Minibinder design against GrpE

The binder covers a long, mostly helical surface of GrpE from the Parcubacteria group, where nonpolar patches lie among charged side chains. It starts as an 84-residue minibinder with two helices joined by a loop. All structures and binding outcomes here come from computation, and none are measured.

Target sequence: MSEDLKKKSAPEGQDSLNEIRRQLEECQKKRDEYLAGWQRARADFLNYKKDEMERMAELVKFANVELILKILPVLDNFYEAEKKLKSAETEDVKGLLQIRVQFEDFFKRQGVEEIKSLGEKFDPNFHEAVEQVELKDKEPGTIIEEIQKGYTLQGKVIRPAKVKIVK

Starting binder: MSREEREARREEREELRRLEAEAERYARLFAPFTRELREFIDRLWKSGPHEAALELEAAIAILREEVPELRRAIRVLREARRRV

A model of the two together, with the target as the first chain:
């Protein structure tokens, strides 16, 4: 009885061990293939999440620039109000200036800086000429009036200054 | 979940939290500024320089329009962080 069980394995005893080894090798190969595929899928997902985070960061940065652009007219309104207060009470002028300085300080902390215009040479990278006049005693391209203030954000022009130049 | 996956999720949450905090800081600055400007405009209406007051009414209207948009951006960032 025990001999028959051994013989049943023994004629193919080496073949049975070889078949078991082959099956083990196939299983290990399949395991390695699935592991590699899973690792590749995981790496792709992590790269996707990283790209998504970078896109979200750019959206916040873009929204910040767009917000600044939408709020810059508030500064324009402050300057217009100051013109209308020139002959008014000193305390009203002081009060408005204090509020404007607070608002400008917020912009400066964000890296917003005013573009220099008056007395400078016209530069199309920084200025927009909205009017030209003839003045014989001044060089063509000189900025003689600032119609609207321009600004940079971290060195990049976000709104050019609107100016009047000599033709 | 692997150590690398846990670290990536942690870094993503931290970055989203940082972006949210930046947007919150802007929102917190504009509300008290708008209140201070409102009070000053009211004083100008009483003291008489009505043309200057009108210019500042235009300014405050702009500020009141933009705060809700900023709050919407904060909600988008919070939603994204929750999905991490």
């Amino acid at each position: 009885m025990s001999e028959d069980l051994k013989k049943k394995s023994a004629p193919e005893g080496q073949d049975s061990l070889n078949e078991i080894r082959r099956q083990l090798e196939e299983c290990q190969k399949k395991r390695d293939e699935y592991l590699a595929g899973w690792q590749r899928a995981r790496a792709d997902f992590l790269n996707y999440k990283k790209d998504e985070m970078e896109r979200m960061a750019e959206l916040v940065k873009f929204a910040n620039v767009e917000l600044i652009l939408k709020i810059l007219p508030v500064l324009d309104n402050f300057y217009e109000a100051e013109k209308k207060l020139k002959s008014a009470e000193t305390e009203d002028v002081k009060g408005l200036l204090q509020i404007r300085v607070q608002f400008e300080d917020f912009f400066k902390r964000q890296g917003v800086e005013e573009i220099k215009s008056l007395g400078e040479k016209f530069d199309p990278n920084f200025h927009e000429a909205v009017e030209q006049v003839e003045l014989k005693d001044k060089e063509p391209g000189t900025i003689i009036e600032e119609i609207q203030k321009g600004y940079t954000l971290q060195g990049k022009v976000i709104r050019p200054a609107k100016v009047k130049i000599v033709k | 979940m692997s150590r690398e996956e846990r670290e990536a999720r942690r870094e993503e949450r931290e970055e989203l939290r940082r972006l949210e905090a930046e947007a919150e800081r802007y929102a917190r600055l504009f509300a008290p500024f708008t209140r201070e400007l409102r009070e000053f405009i009211d004083r100008l209406w009483k003291s008489g320089p009505h043309e200057a007051a009108l210019e500042l009414e235009a300014a405050i209207a702009i500020l009141r329009e933009e705060v809700p948009e900023l709050r919407r951006a904060i909600r988008v960032l919070r939603e994204a962080r929750r999905r991490v």

Every swap is in the binder, and each round is compared with the baseline, the best design so far.

Round 1. Relative to the baseline, Y26->H, F40->L and S47->H make the predicted interaction neither stronger nor weaker. On helix 1, H26 keeps a hydrogen bond to target N64 but loses F106 and Q110. H47 drops the bond to target D92, while binder R43 gains a salt bridge there, perhaps compensating. The baseline stands.

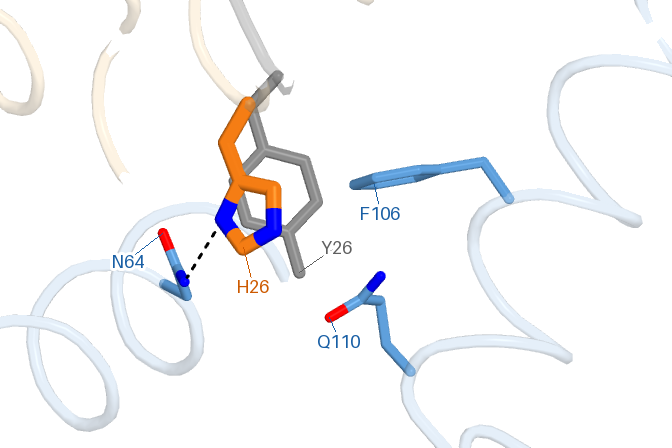
Y26->H near target N64, F106 and Q110, with the old side chain gray, the new one orange and target residues blue. The close-ups each come from a single predicted structure, whose polar contacts are dashed; the discussion ignores those that don't recur across predictions.

Round 2. The predicted annotation for E15->Y, F40->V and E66->N is affinity-reducing. Y15 adds target A57, and N66 keeps the old contacts on helix 2. V40, however, hardly reaches the surface that F40 covers at target G95, L96 and I99, so valine may be too short. The swaps are dropped.

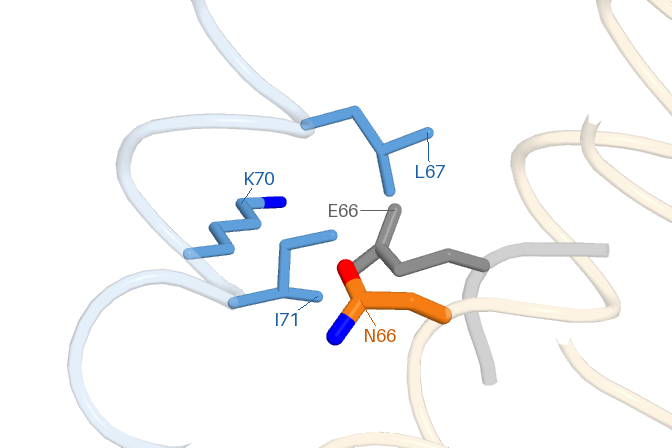
E66->N near target L67, K70 and I71.

Round 3. For the variant with E22->I, F30->W, A59->Q and R83->E, predicted affinity falls sharply. The complex cannot be modelled reliably, so the new contacts are unknown. In the baseline, F30 lies against target L67, I71, F103 and F106, and A59 against V74 and N77. Larger side chains might crowd either site. None is kept.

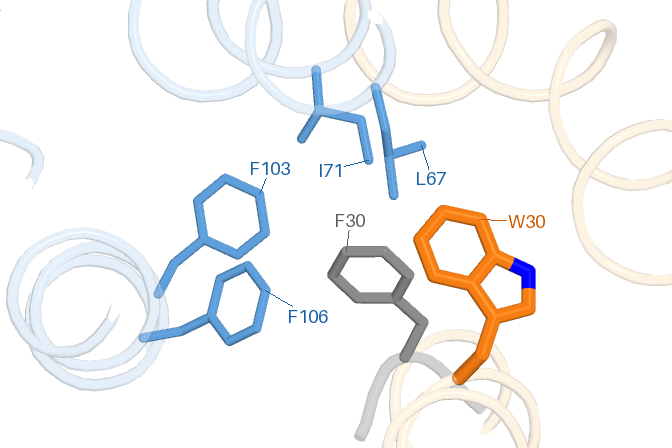
F30->W, laid onto the baseline's pose, near target L67, I71, F103 and F106.

Round 4. A8->F, F33->L, A59->S and E66->V are predicted to strengthen binding. F8 reaches target L46, K49 and K50, where alanine makes little contact. L33 trades target F78 and I99 for Q102 while keeping F103. S59 stays small and adds a hydrogen bond to target N77, and V66 removes a charge beside target L67. Any of these could help, and all four enter the baseline.

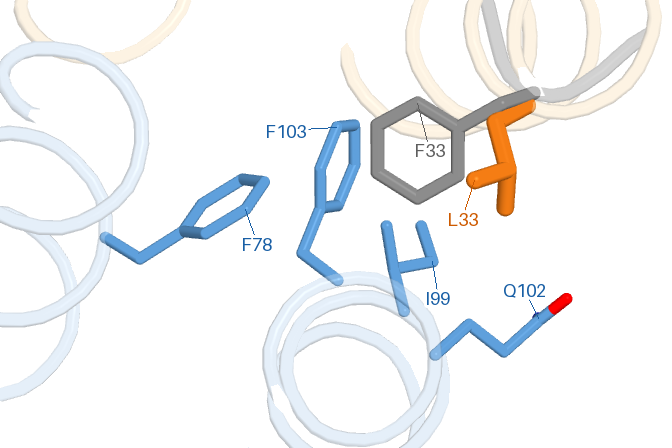
F33->L near target F78, I99, Q102 and F103.

Round 5. Relative to the baseline, E12->D, L29->M and E51->K make the predicted interaction weaker. D12, one carbon shorter, loses the salt bridge to target K49. M29 still meets target F106, while K51 puts a positive charge against target K84. Poorer charge pairing is a plausible cause, and the baseline stays.

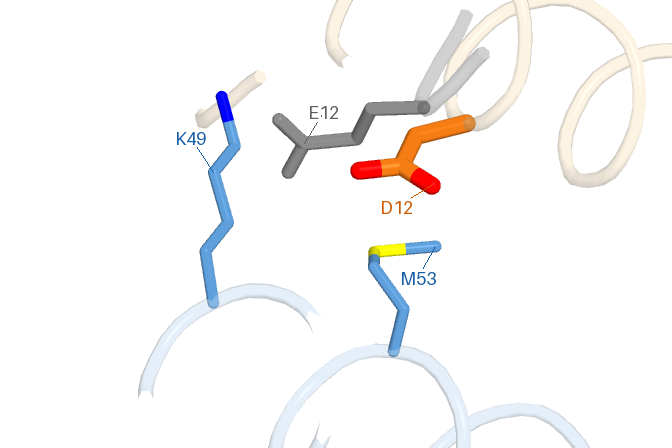
E12->D near target K49 and M53.

Round 6. The predicted annotation for E4->D, E15->V, F40->Y and L56->F is strongly affinity-reducing. D4 loses a salt bridge to target R42, and V15 pulls away from target M53. Y40 keeps the old contacts but brings a hydroxyl to a largely nonpolar patch. F56 adds target L85, possibly crowding the space by F78 and A81. The contacts leave the size of the drop unexplained, and the set is discarded.

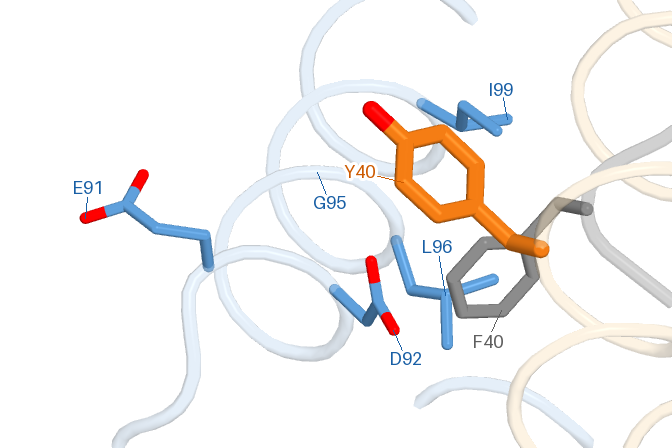
F40->Y near target E91, D92, G95, L96 and I99.

Round 7. For the variant with L19->F, Y26->N and L63->D, predicted affinity falls steeply. F19 keeps target A57 and V60, while N26 retains a bond to target Q110 but leaves F106. D63 loses leucine's packing against target V74 and F103. A carboxylate is costly to bury among such residues, making it the likeliest cause. The baseline is unchanged.

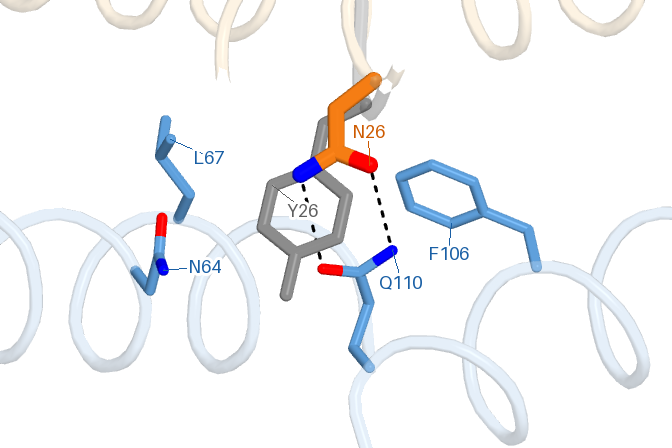
Y26->N near target N64, L67, F106 and Q110.

Round 8. E4->D, E15->F and P49->E strengthen binding in the model. F15 extends from target M53 onto M56 and A57. In the binder's loop, E49 keeps target L85 and hydrogen-bonds to the backbone of K86 and S87. These gains seem to outweigh its nearness to acidic target D92 and the salt bridge to R42 that D4 gives up. All three carry forward.

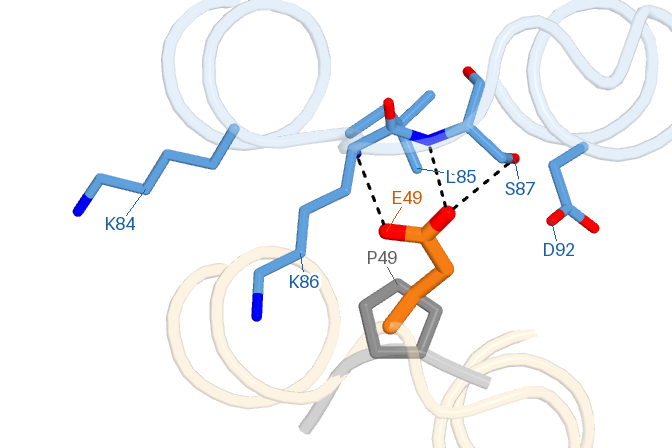
P49->E near target K84, L85, K86, S87 and D92.

Round 9. Relative to the baseline, Y26->Q, E49->D, E51->Q and E55->F leave the predicted interaction about as strong. Q26 keeps only target F106, D49 loses the backbone bonds, and Q51 stays on target K84. F55 gives up the salt bridge to K84 but covers target N77, E80, A81 and K84, which may offset the losses. The baseline holds.

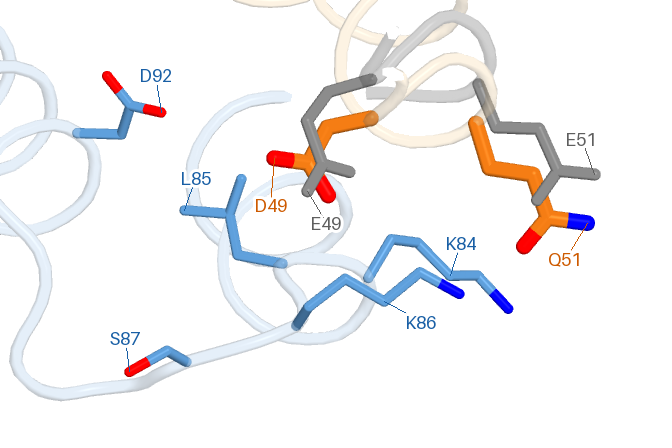
E49->D and E51->Q near target K84, L85, K86, S87 and D92.

Round 10. The predicted annotation for E22->Q, F40->L and E55->I is affinity-enhancing. Q22 only grazes the target, and L40 retains target G95, L96 and I99. I55 exchanges the salt bridge to target K84 for broader packing that includes N77, and it removes a negative charge beside target E80. Nonpolar cover may suit this spot better than an ion pair. This becomes the baseline.

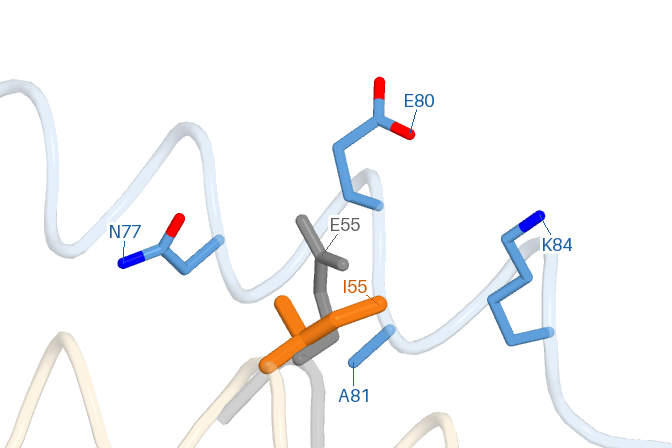
E55->I near target N77, E80, A81 and K84.

Round 11. For the variant with L33->A, E36->K, E49->V and A52->R, predicted affinity falls. A33 and K36 both lose target Q102, and V49 lets go of the target loop. R52 leaves target A81 for L85 and K84, bonding to the latter's backbone, which apparently cannot repay the losses. The swaps are set aside.

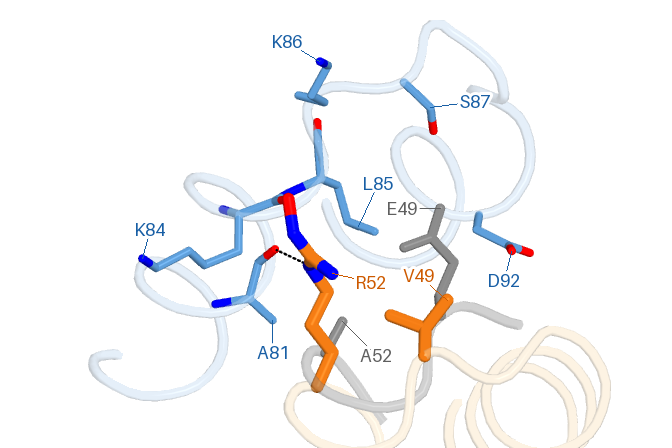
A52->R and E49->V near target A81, K84, L85, K86, S87 and D92.

Round 12. E12->F, L33->F and L63->V are predicted to weaken binding. F12 adds target M56, and F33 regains target F78 and I99 while losing Q102. The shorter V63 keeps target V74 but no longer reaches F103. A gap there could matter more than the added aromatic contacts. The baseline remains.

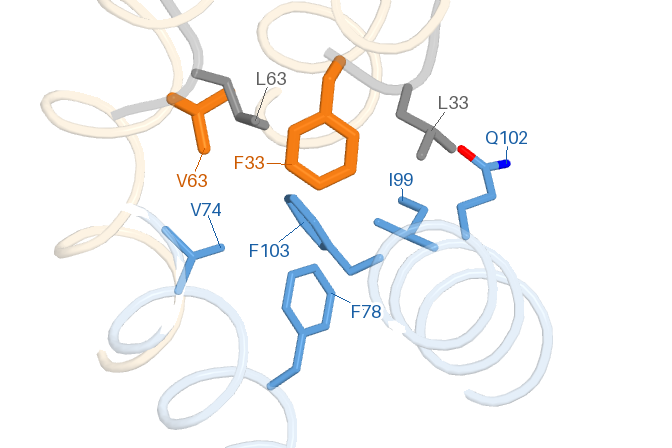
L33->F and L63->V near target V74, F78, I99, Q102 and F103.

Round 13. Relative to the baseline, Y26->H, S47->H, A58->R and V67->I make the predicted interaction stronger. H26 keeps target L67 and F106 but loses N64 and Q110. H47 adds target E89 while still bonding to D92, and I67 makes no lasting contact. R58 gains a hydrogen bond to target N77 and a salt bridge to E80. Since both histidines appear in the level result of round 1, R58 is a plausible contributor, though it is not tested alone. All four are kept.

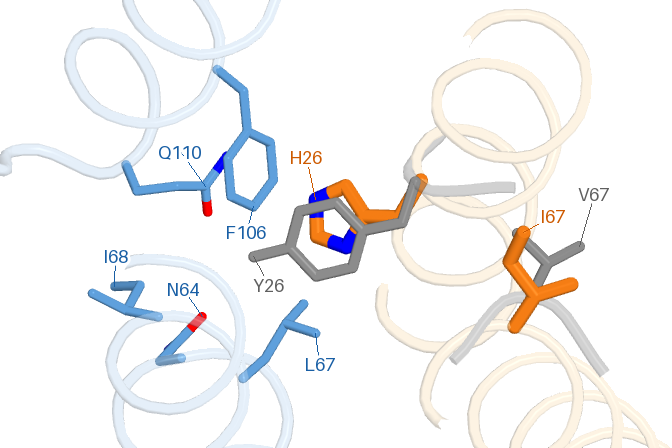
Y26->H and V67->I near target N64, L67, I68, F106 and Q110.

Round 14. The predicted annotation for L19->V, H47->S, E51->G and R83->A is roughly affinity-neutral. V19 still meets target V60, and position 83 stays clear of the target. S47 loses target E89 and the bond to D92, G51 withdraws from target K84, and binder R58 loses its bond to N77. These contacts appear dispensable, but the baseline is not replaced.

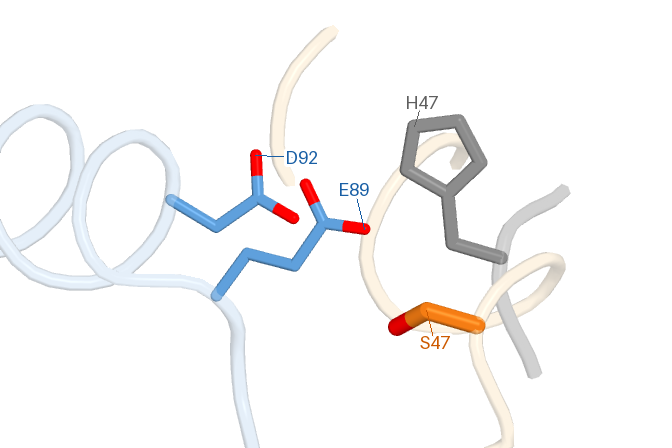
H47->S near target E89 and D92.

Round 15. For the variant with F30->L, L33->E, L37->F and E65->Q, predicted affinity falls. L30 keeps the same partners, F37 adds target I99, and Q65 has no steady contact. E33 loses target Q102 and F103, suggesting that a charge fits poorly where leucine packs. Nothing carries forward.

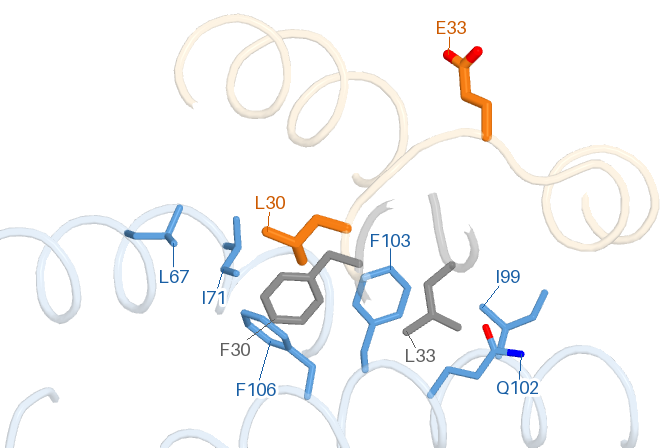
F30->L and L33->E near target L67, I71, I99, Q102, F103 and F106.

Round 16. F15->Y, L16->W and F30->E greatly weaken binding in the model. Y15 gains a hydrogen bond to the backbone of target A57, and W16 finds no stable partner. E30 loses target I71, F103 and F106 altogether. Replacing an aromatic ring with a charge in this nonpolar cluster probably dominates. The baseline stays.

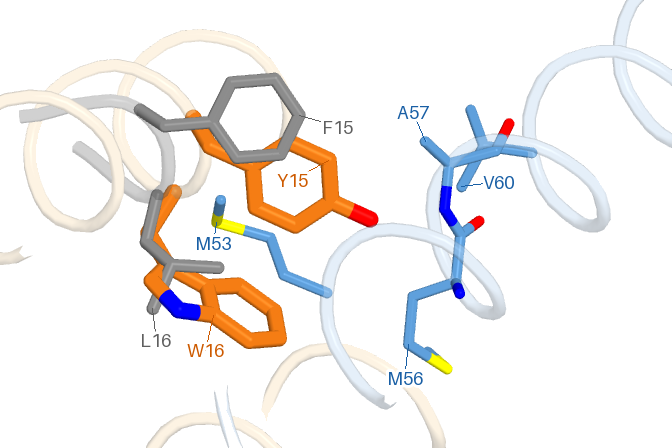
F15->Y and L16->W near target M53, M56, A57 and V60.

The best design is that of round 13, which combines the swaps from rounds 4, 8, 10 and 13. It has a confidently modelled interface and is predicted to bind far better than the start.

Final binder: MSRDEREFRREEREFLRRLEAQAERHARLFAPLTRELRELIDRLWKHGEHEAALILERSIAILREVIPELRRAIRVLREARRRV

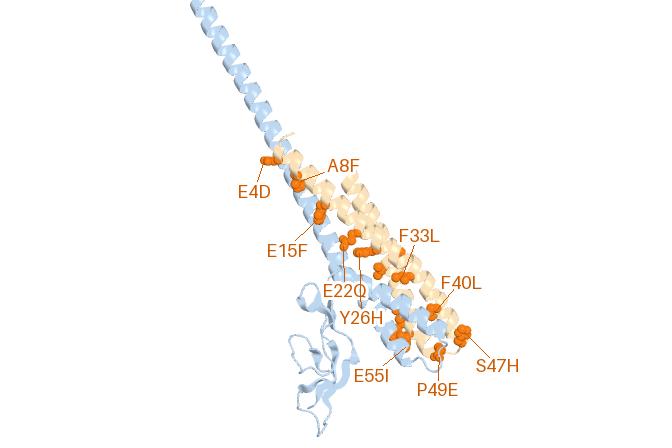
The whole final complex, with the target pale blue, the binder pale orange and side chains that differ from the start as orange spheres.

Because the swaps come in groups, preferences at single positions are inferences. The predictions favor a nonpolar core, with binder F30, L33 and L63 around target F103, and binder L37, L40 and L56 across target F78 and I99. They also favor phenylalanines at binder positions 8 and 15 near target M53, isoleucine at 55 and a small serine at 59 beside target N77.

Around that core, the favored polar pairs are binder E12 with target K49, binder R58 with target E80, and binder E49 with the backbone of the target's K86 loop. Binder positions 26, 47 and 51 tolerate some change. The predictions argue against acidic residues at binder positions 30, 33 and 63, valine at 40 or 63, and extra bulk at 30 or 59.